# Designing a minibinder for a Legionella antitoxin

A phenylalanine sits on a helix near the start of the target chain, its ring forming part of a largely hydrophobic site with polar residues alongside. The target is an antitoxin Xre/MbcA/ParS-like toxin-binding domain-containing protein from Legionella, and our minibinder has 91 residues.

Target sequence: MLSNTNKLMNYFKDPIKEIEIIRKGINPDLIESFLNDQSFVVKDVLSRLKITTSTYFAKKKDHKLLDSGSTEKFLRLISVVKNAEEILGSQEGKNWLYKKIPSLGDQIPMDLLDTEAGHRLVDQALLQIKYGIYN

Starting design: SPNEVEAKLGNEEQLERYLFLVEELAMKMGIKISISVGRDDDGNYVVRVRIDEPNPRRVARFKKLASFAARLVRKGVEPEEIALLFAFLLS

Every structure and change in binding here is computed, with no measurement to confirm it. Each round makes one swap in the best design so far and is judged against that design.

## Round 1: E24A

Problem: Does predicted binding survive E24A intact?

Solution: Yes, and it improves. In binder helix 1, Glu24 rests against target Met9, whereas Ala24 meets target Phe12. A small nonpolar side chain probably suits these greasy neighbours better than a charged one. We carry E24A forward.

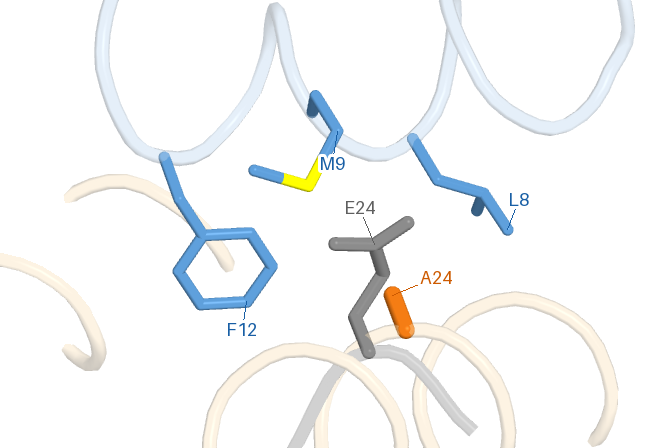
E24A beside target Leu8, Met9 and Phe12, with the old side chain gray, the new one orange and target residues blue. In every panel, a dashed line is a polar contact in that particular model; a bond that most other predictions lack is treated as absent in the text.

## Round 2: F86L

Problem: Does the F86L variant represent an improvement in modelled binding?

Solution: No, a large regression. In binder helix 3, leucine still touches target Phe12, as phenylalanine does, but binder Ser91 loses its hydrogen bond to target Lys82. Pairing the aromatic rings may help seat the whole helix.

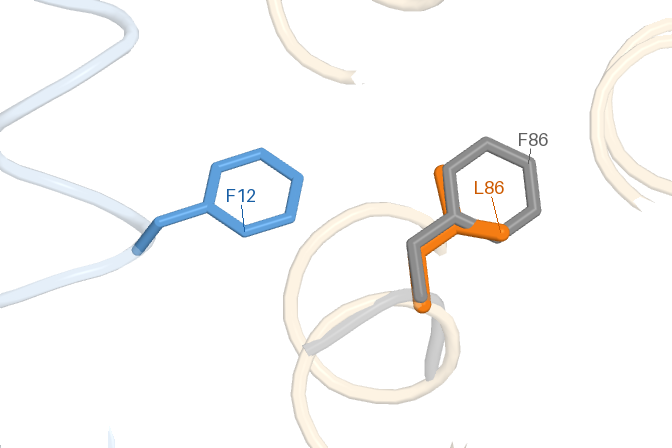
F86L beside target Phe12.

## Round 3: L72S

Problem: Does L72S improve predicted binding?

Solution: No, it makes it far worse. In binder helix 2, serine trades leucine's contact with target Leu30 for a hydrogen bond to target Ser33. Packing shifts elsewhere, and binder Glu81 loses its hold on target Ile26 and the Asn27 backbone. The new bond apparently cannot repay these losses.

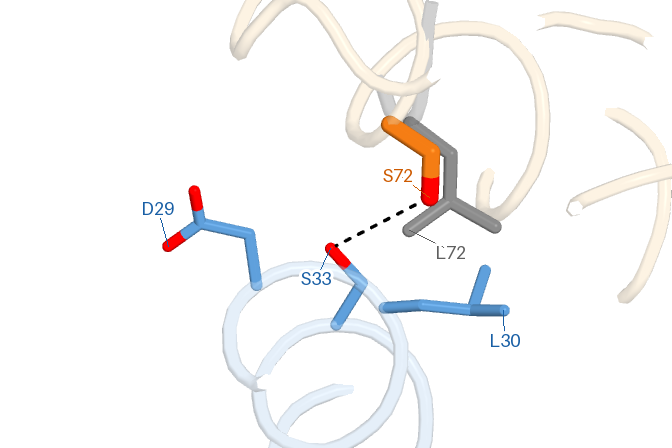
L72S beside target Asp29, Leu30 and Ser33.

## Round 4: F88G

Problem: Is binding expected to survive F88G intact?

Solution: No, it weakens sharply. Phe88, in binder helix 3, lies against target Glu18, Leu75 and Ser79. The glycine variant cannot be placed reliably on the target, so its contacts are unknown. Glycine plausibly both empties this space and loosens the helix.

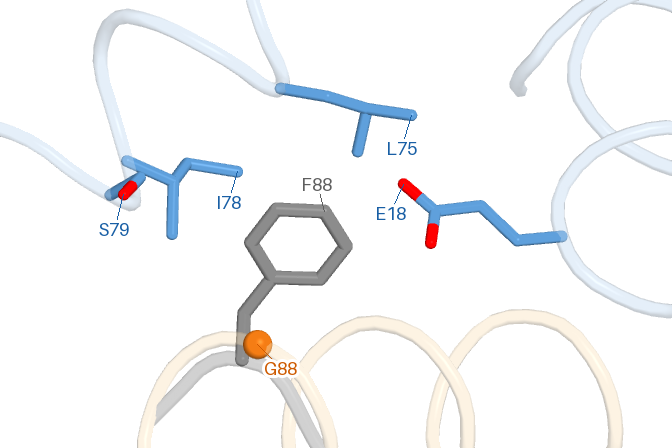
F88G with target Glu18, Leu75, Ile78 and Ser79.

## Round 5: F68T

Problem: Is the F68T variant an improvement in computed binding?

Solution: No, a regression. Phe68, in binder helix 2, covers target Ser33 and Phe34, while threonine only grazes target Ser33 and Asp37. Binder Leu89 picks up target Phe34, but that seems a poor substitute for the ring's broad surface.

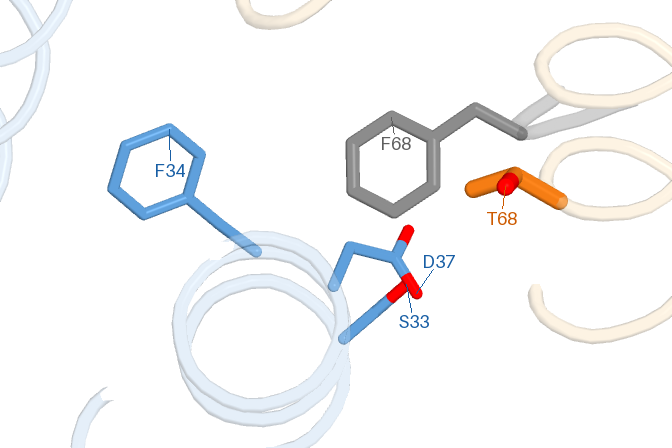
F68T beside target Ser33, Phe34 and Asp37.

## Round 6: A87I

Problem: Does A87I improve modelled binding?

Solution: No, it makes it worse. Either side chain reaches target Phe12 from binder helix 3, but with isoleucine, binder Lys75 parts from target Asp29. The extra bulk may nudge this design out of position.

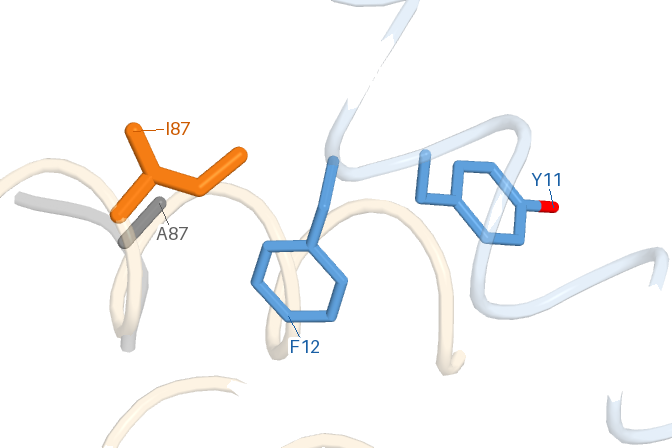
A87I beside target Tyr11 and Phe12.

## Round 7: F88I

Problem: Does predicted binding survive F88I intact?

Solution: Yes, and it improves. Isoleucine keeps the ring's contacts with target Leu75 and Ser79 and exchanges target Glu18 for Ile78, although binder Val77 leaves target Asp29. Taken with glycine's result, this suggests that the position needs hydrophobic bulk and that a compact, branched shape fits better. We carry F88I forward with E24A.

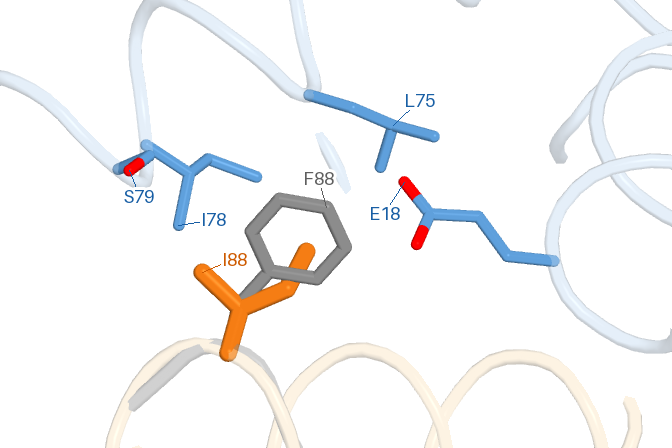
F88I among target Glu18, Leu75, Ile78 and Ser79.

## Round 8: V77T

Problem: Does the V77T variant represent a gain in expected binding?

Solution: No, a large regression. Val77, in a binder loop, touches target Asn27 and Leu30, and threonine retains only Leu30. The two side chains are similar in shape, so the likely cost is putting a hydroxyl where a methyl group was packed.

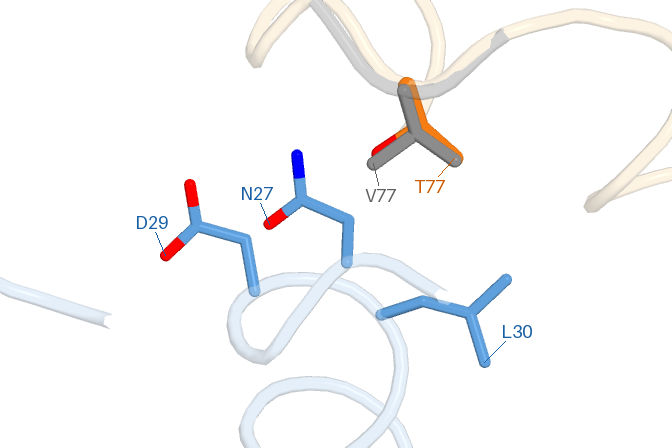
V77T beside target Asn27, Asp29 and Leu30.

## Round 9: L21Y

Problem: Does L21Y improve computed binding?

Solution: No, it makes it much worse. Leucine and tyrosine both meet target Leu8 from binder helix 1, so the contacts do not explain the drop. Perhaps the larger ring crowds its surroundings.

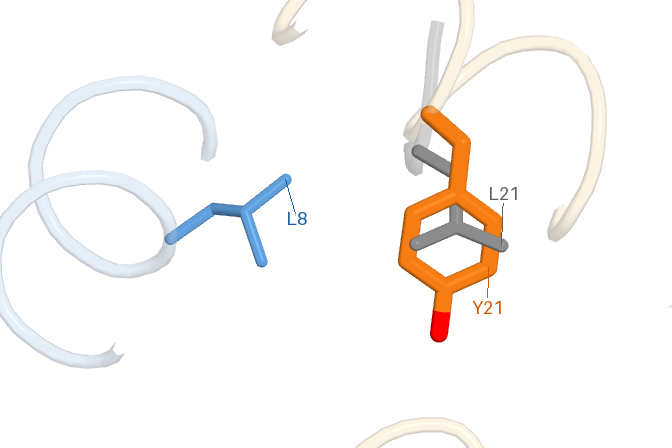
L21Y beside target Leu8.

## Round 10: K64E

Problem: Does modelled binding survive K64E intact?

Solution: Yes, essentially intact. Lys64, in binder helix 2, only brushes target Asp37 and Gln38, and glutamate makes no lasting contact. So loose an association probably explains why reversing the charge matters little. We keep lysine.

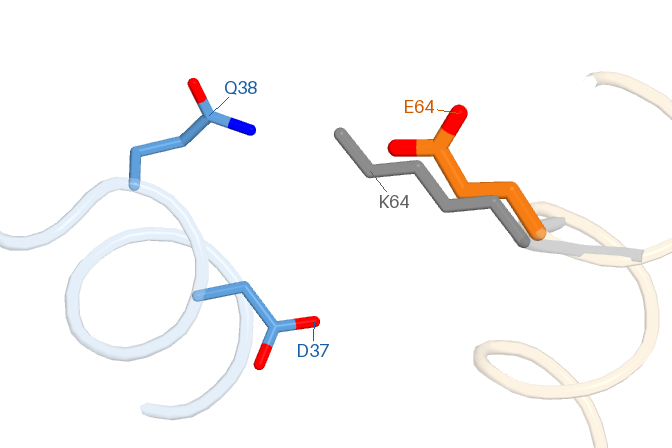
K64E with target Asp37 and Gln38.

## Round 11: R17T

Problem: Does the R17T variant represent an improvement?

Solution: No; predicted binding is neither better nor worse. Neither arginine nor threonine steadily engages the target from this spot in binder helix 1, so there seems little to gain or lose. Arginine stays.

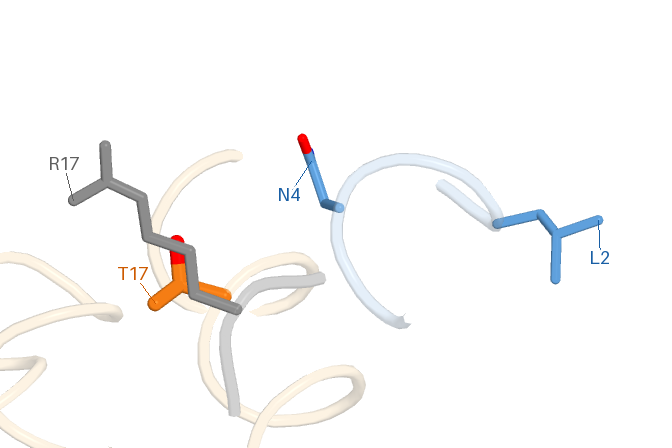
R17T with target Leu2 and Asn4.

## Round 12: E81L

Problem: Is E81L expected to improve binding?

Solution: No, it makes it far worse. Glu81, in binder helix 3, lies against target Ile26 and Asn27 and hydrogen-bonds to the latter's backbone. Leucine touches target Ile21 and Ile26, but its side chain cannot make that bond. Greasy contact apparently cannot replace this polar anchor.

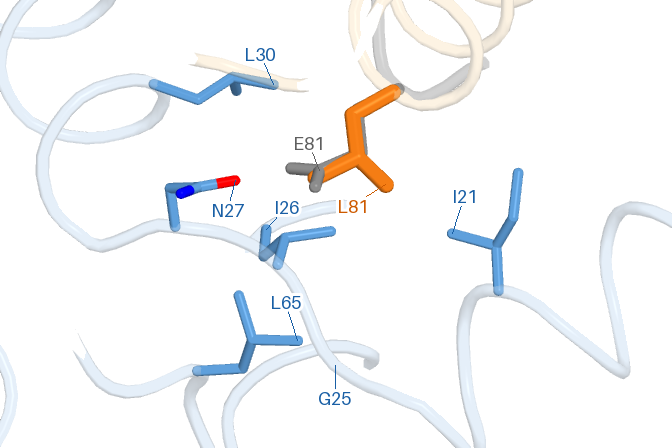
E81L among target Ile21, Gly25, Ile26, Asn27, Leu30 and Leu65.

## Round 13: M27I

Problem: Does computed binding survive M27I intact?

Solution: Yes, about unchanged. Both side chains reach target Met9 from binder helix 1, and a new contact between binder Ala83 and target Leu8 brings no evident benefit. Either hydrophobic residue seems adequate, and methionine stays.

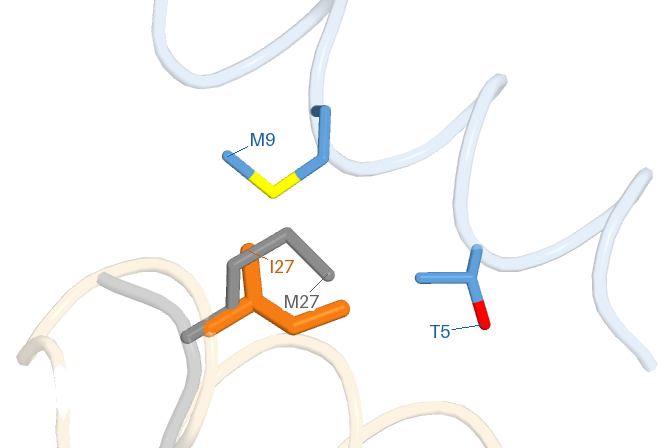
M27I beside target Thr5 and Met9.

## Round 14: E80M

Problem: Is the E80M variant an improvement?

Solution: No; modelled binding is much the same. Glu80, in binder helix 3, contacts target Tyr11 and Ile21. Methionine keeps only Tyr11, while binder Met27 gains target Leu8, so the changes may offset each other. We keep glutamate.

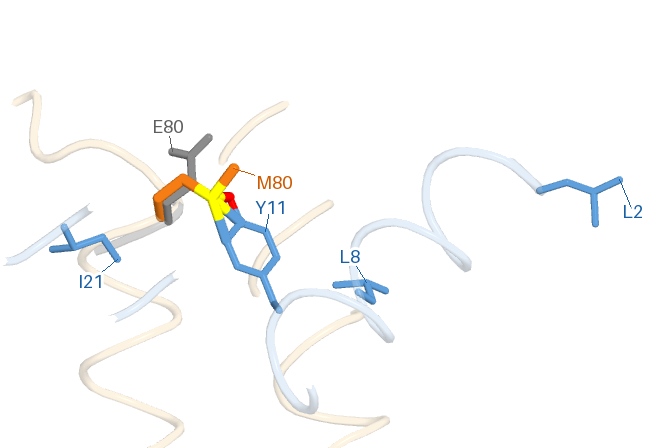
E80M with target Leu2, Leu8, Tyr11 and Ile21.

## Round 15: L72N

Problem: Does L72N improve predicted binding?

Solution: Yes. Asparagine preserves leucine's contact with target Leu30 and adds a hydrogen bond to target Ser33. Binder Phe68 also gains target Leu30, and binder Met27 gains target Leu8. Recall that serine bonds to the same partner but lets go of Leu30; asparagine's greater length probably lets it do both jobs. We carry L72N forward.

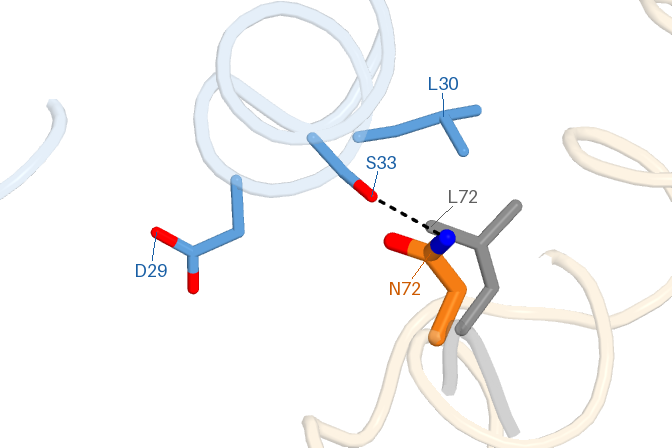
L72N beside target Asp29, Leu30 and Ser33.

## Round 16: A87I

Problem: With F88I and L72N now in place, does modelled binding survive A87I intact?

Solution: Yes, intact but no better, so alanine stays. Both residues again touch target Phe12. The penalty from round 6 is gone, perhaps because the binder now accommodates the bulk, though we cannot say which intervening swap is responsible.

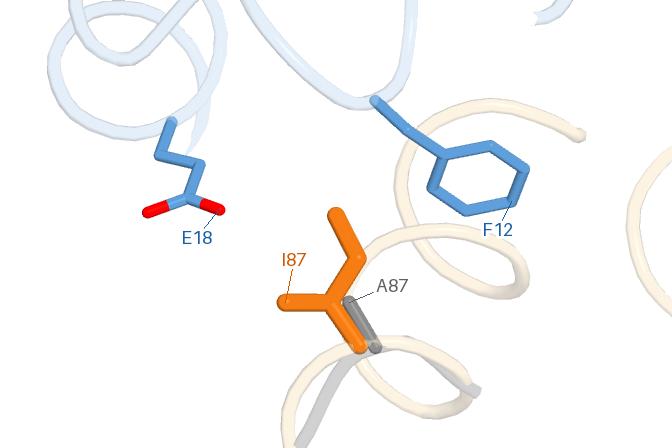
A87I beside target Phe12 and Glu18.

## What this target wants

The best design overall combines E24A, F88I and L72N, and its predicted binding is far better than the starting design's.

Final design: SPNEVEAKLGNEEQLERYLFLVEALAMKMGIKISISVGRDDDGNYVVRVRIDEPNPRRVARFKKLASFAARNVRKGVEPEEIALLFAILLS

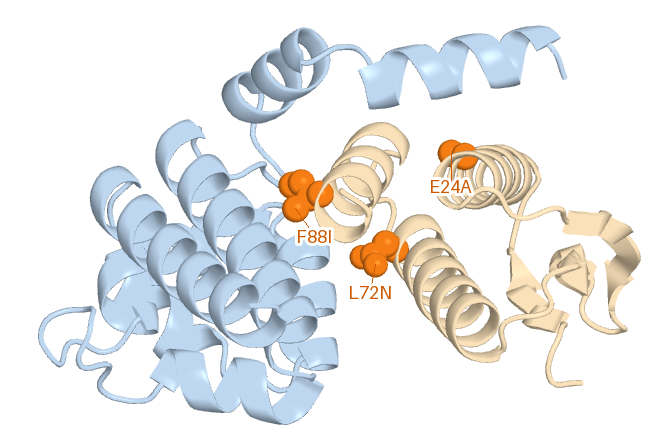
The final complex, with the target pale blue, the binder pale orange and side chains that differ from the start as orange spheres.

The predictions favor a closely fitted hydrophobic interface built around binder helix 3. Against target Phe12, they prefer an aromatic ring at binder position 86 and a small nonpolar residue at 24, with alanine sufficient at 87. Target Leu75 and Ile78 suit the branched binder Ile88. Around target Leu30 and Phe34, binder Phe68 and Val77 supply nonpolar cover.

Polar groups are favored where they both pack and hydrogen-bond: binder Glu81 with the target Asn27 backbone, and binder Asn72 with target Leu30 and Ser33. The final model also links binder Ser91 to target Lys82 and forms a salt bridge between binder Arg71 and target Asp37, though neither binder position is varied. Binder positions 17, 27, 64 and 80 tolerate the swaps tried.

The predictions argue against stripping the binder's side chain at 88, giving up the rings at 68 and 86, putting threonine at 77 or tyrosine at 21, or replacing Glu81 with a greasy residue. At position 72, they reward a new hydrogen bond when the existing packing is kept.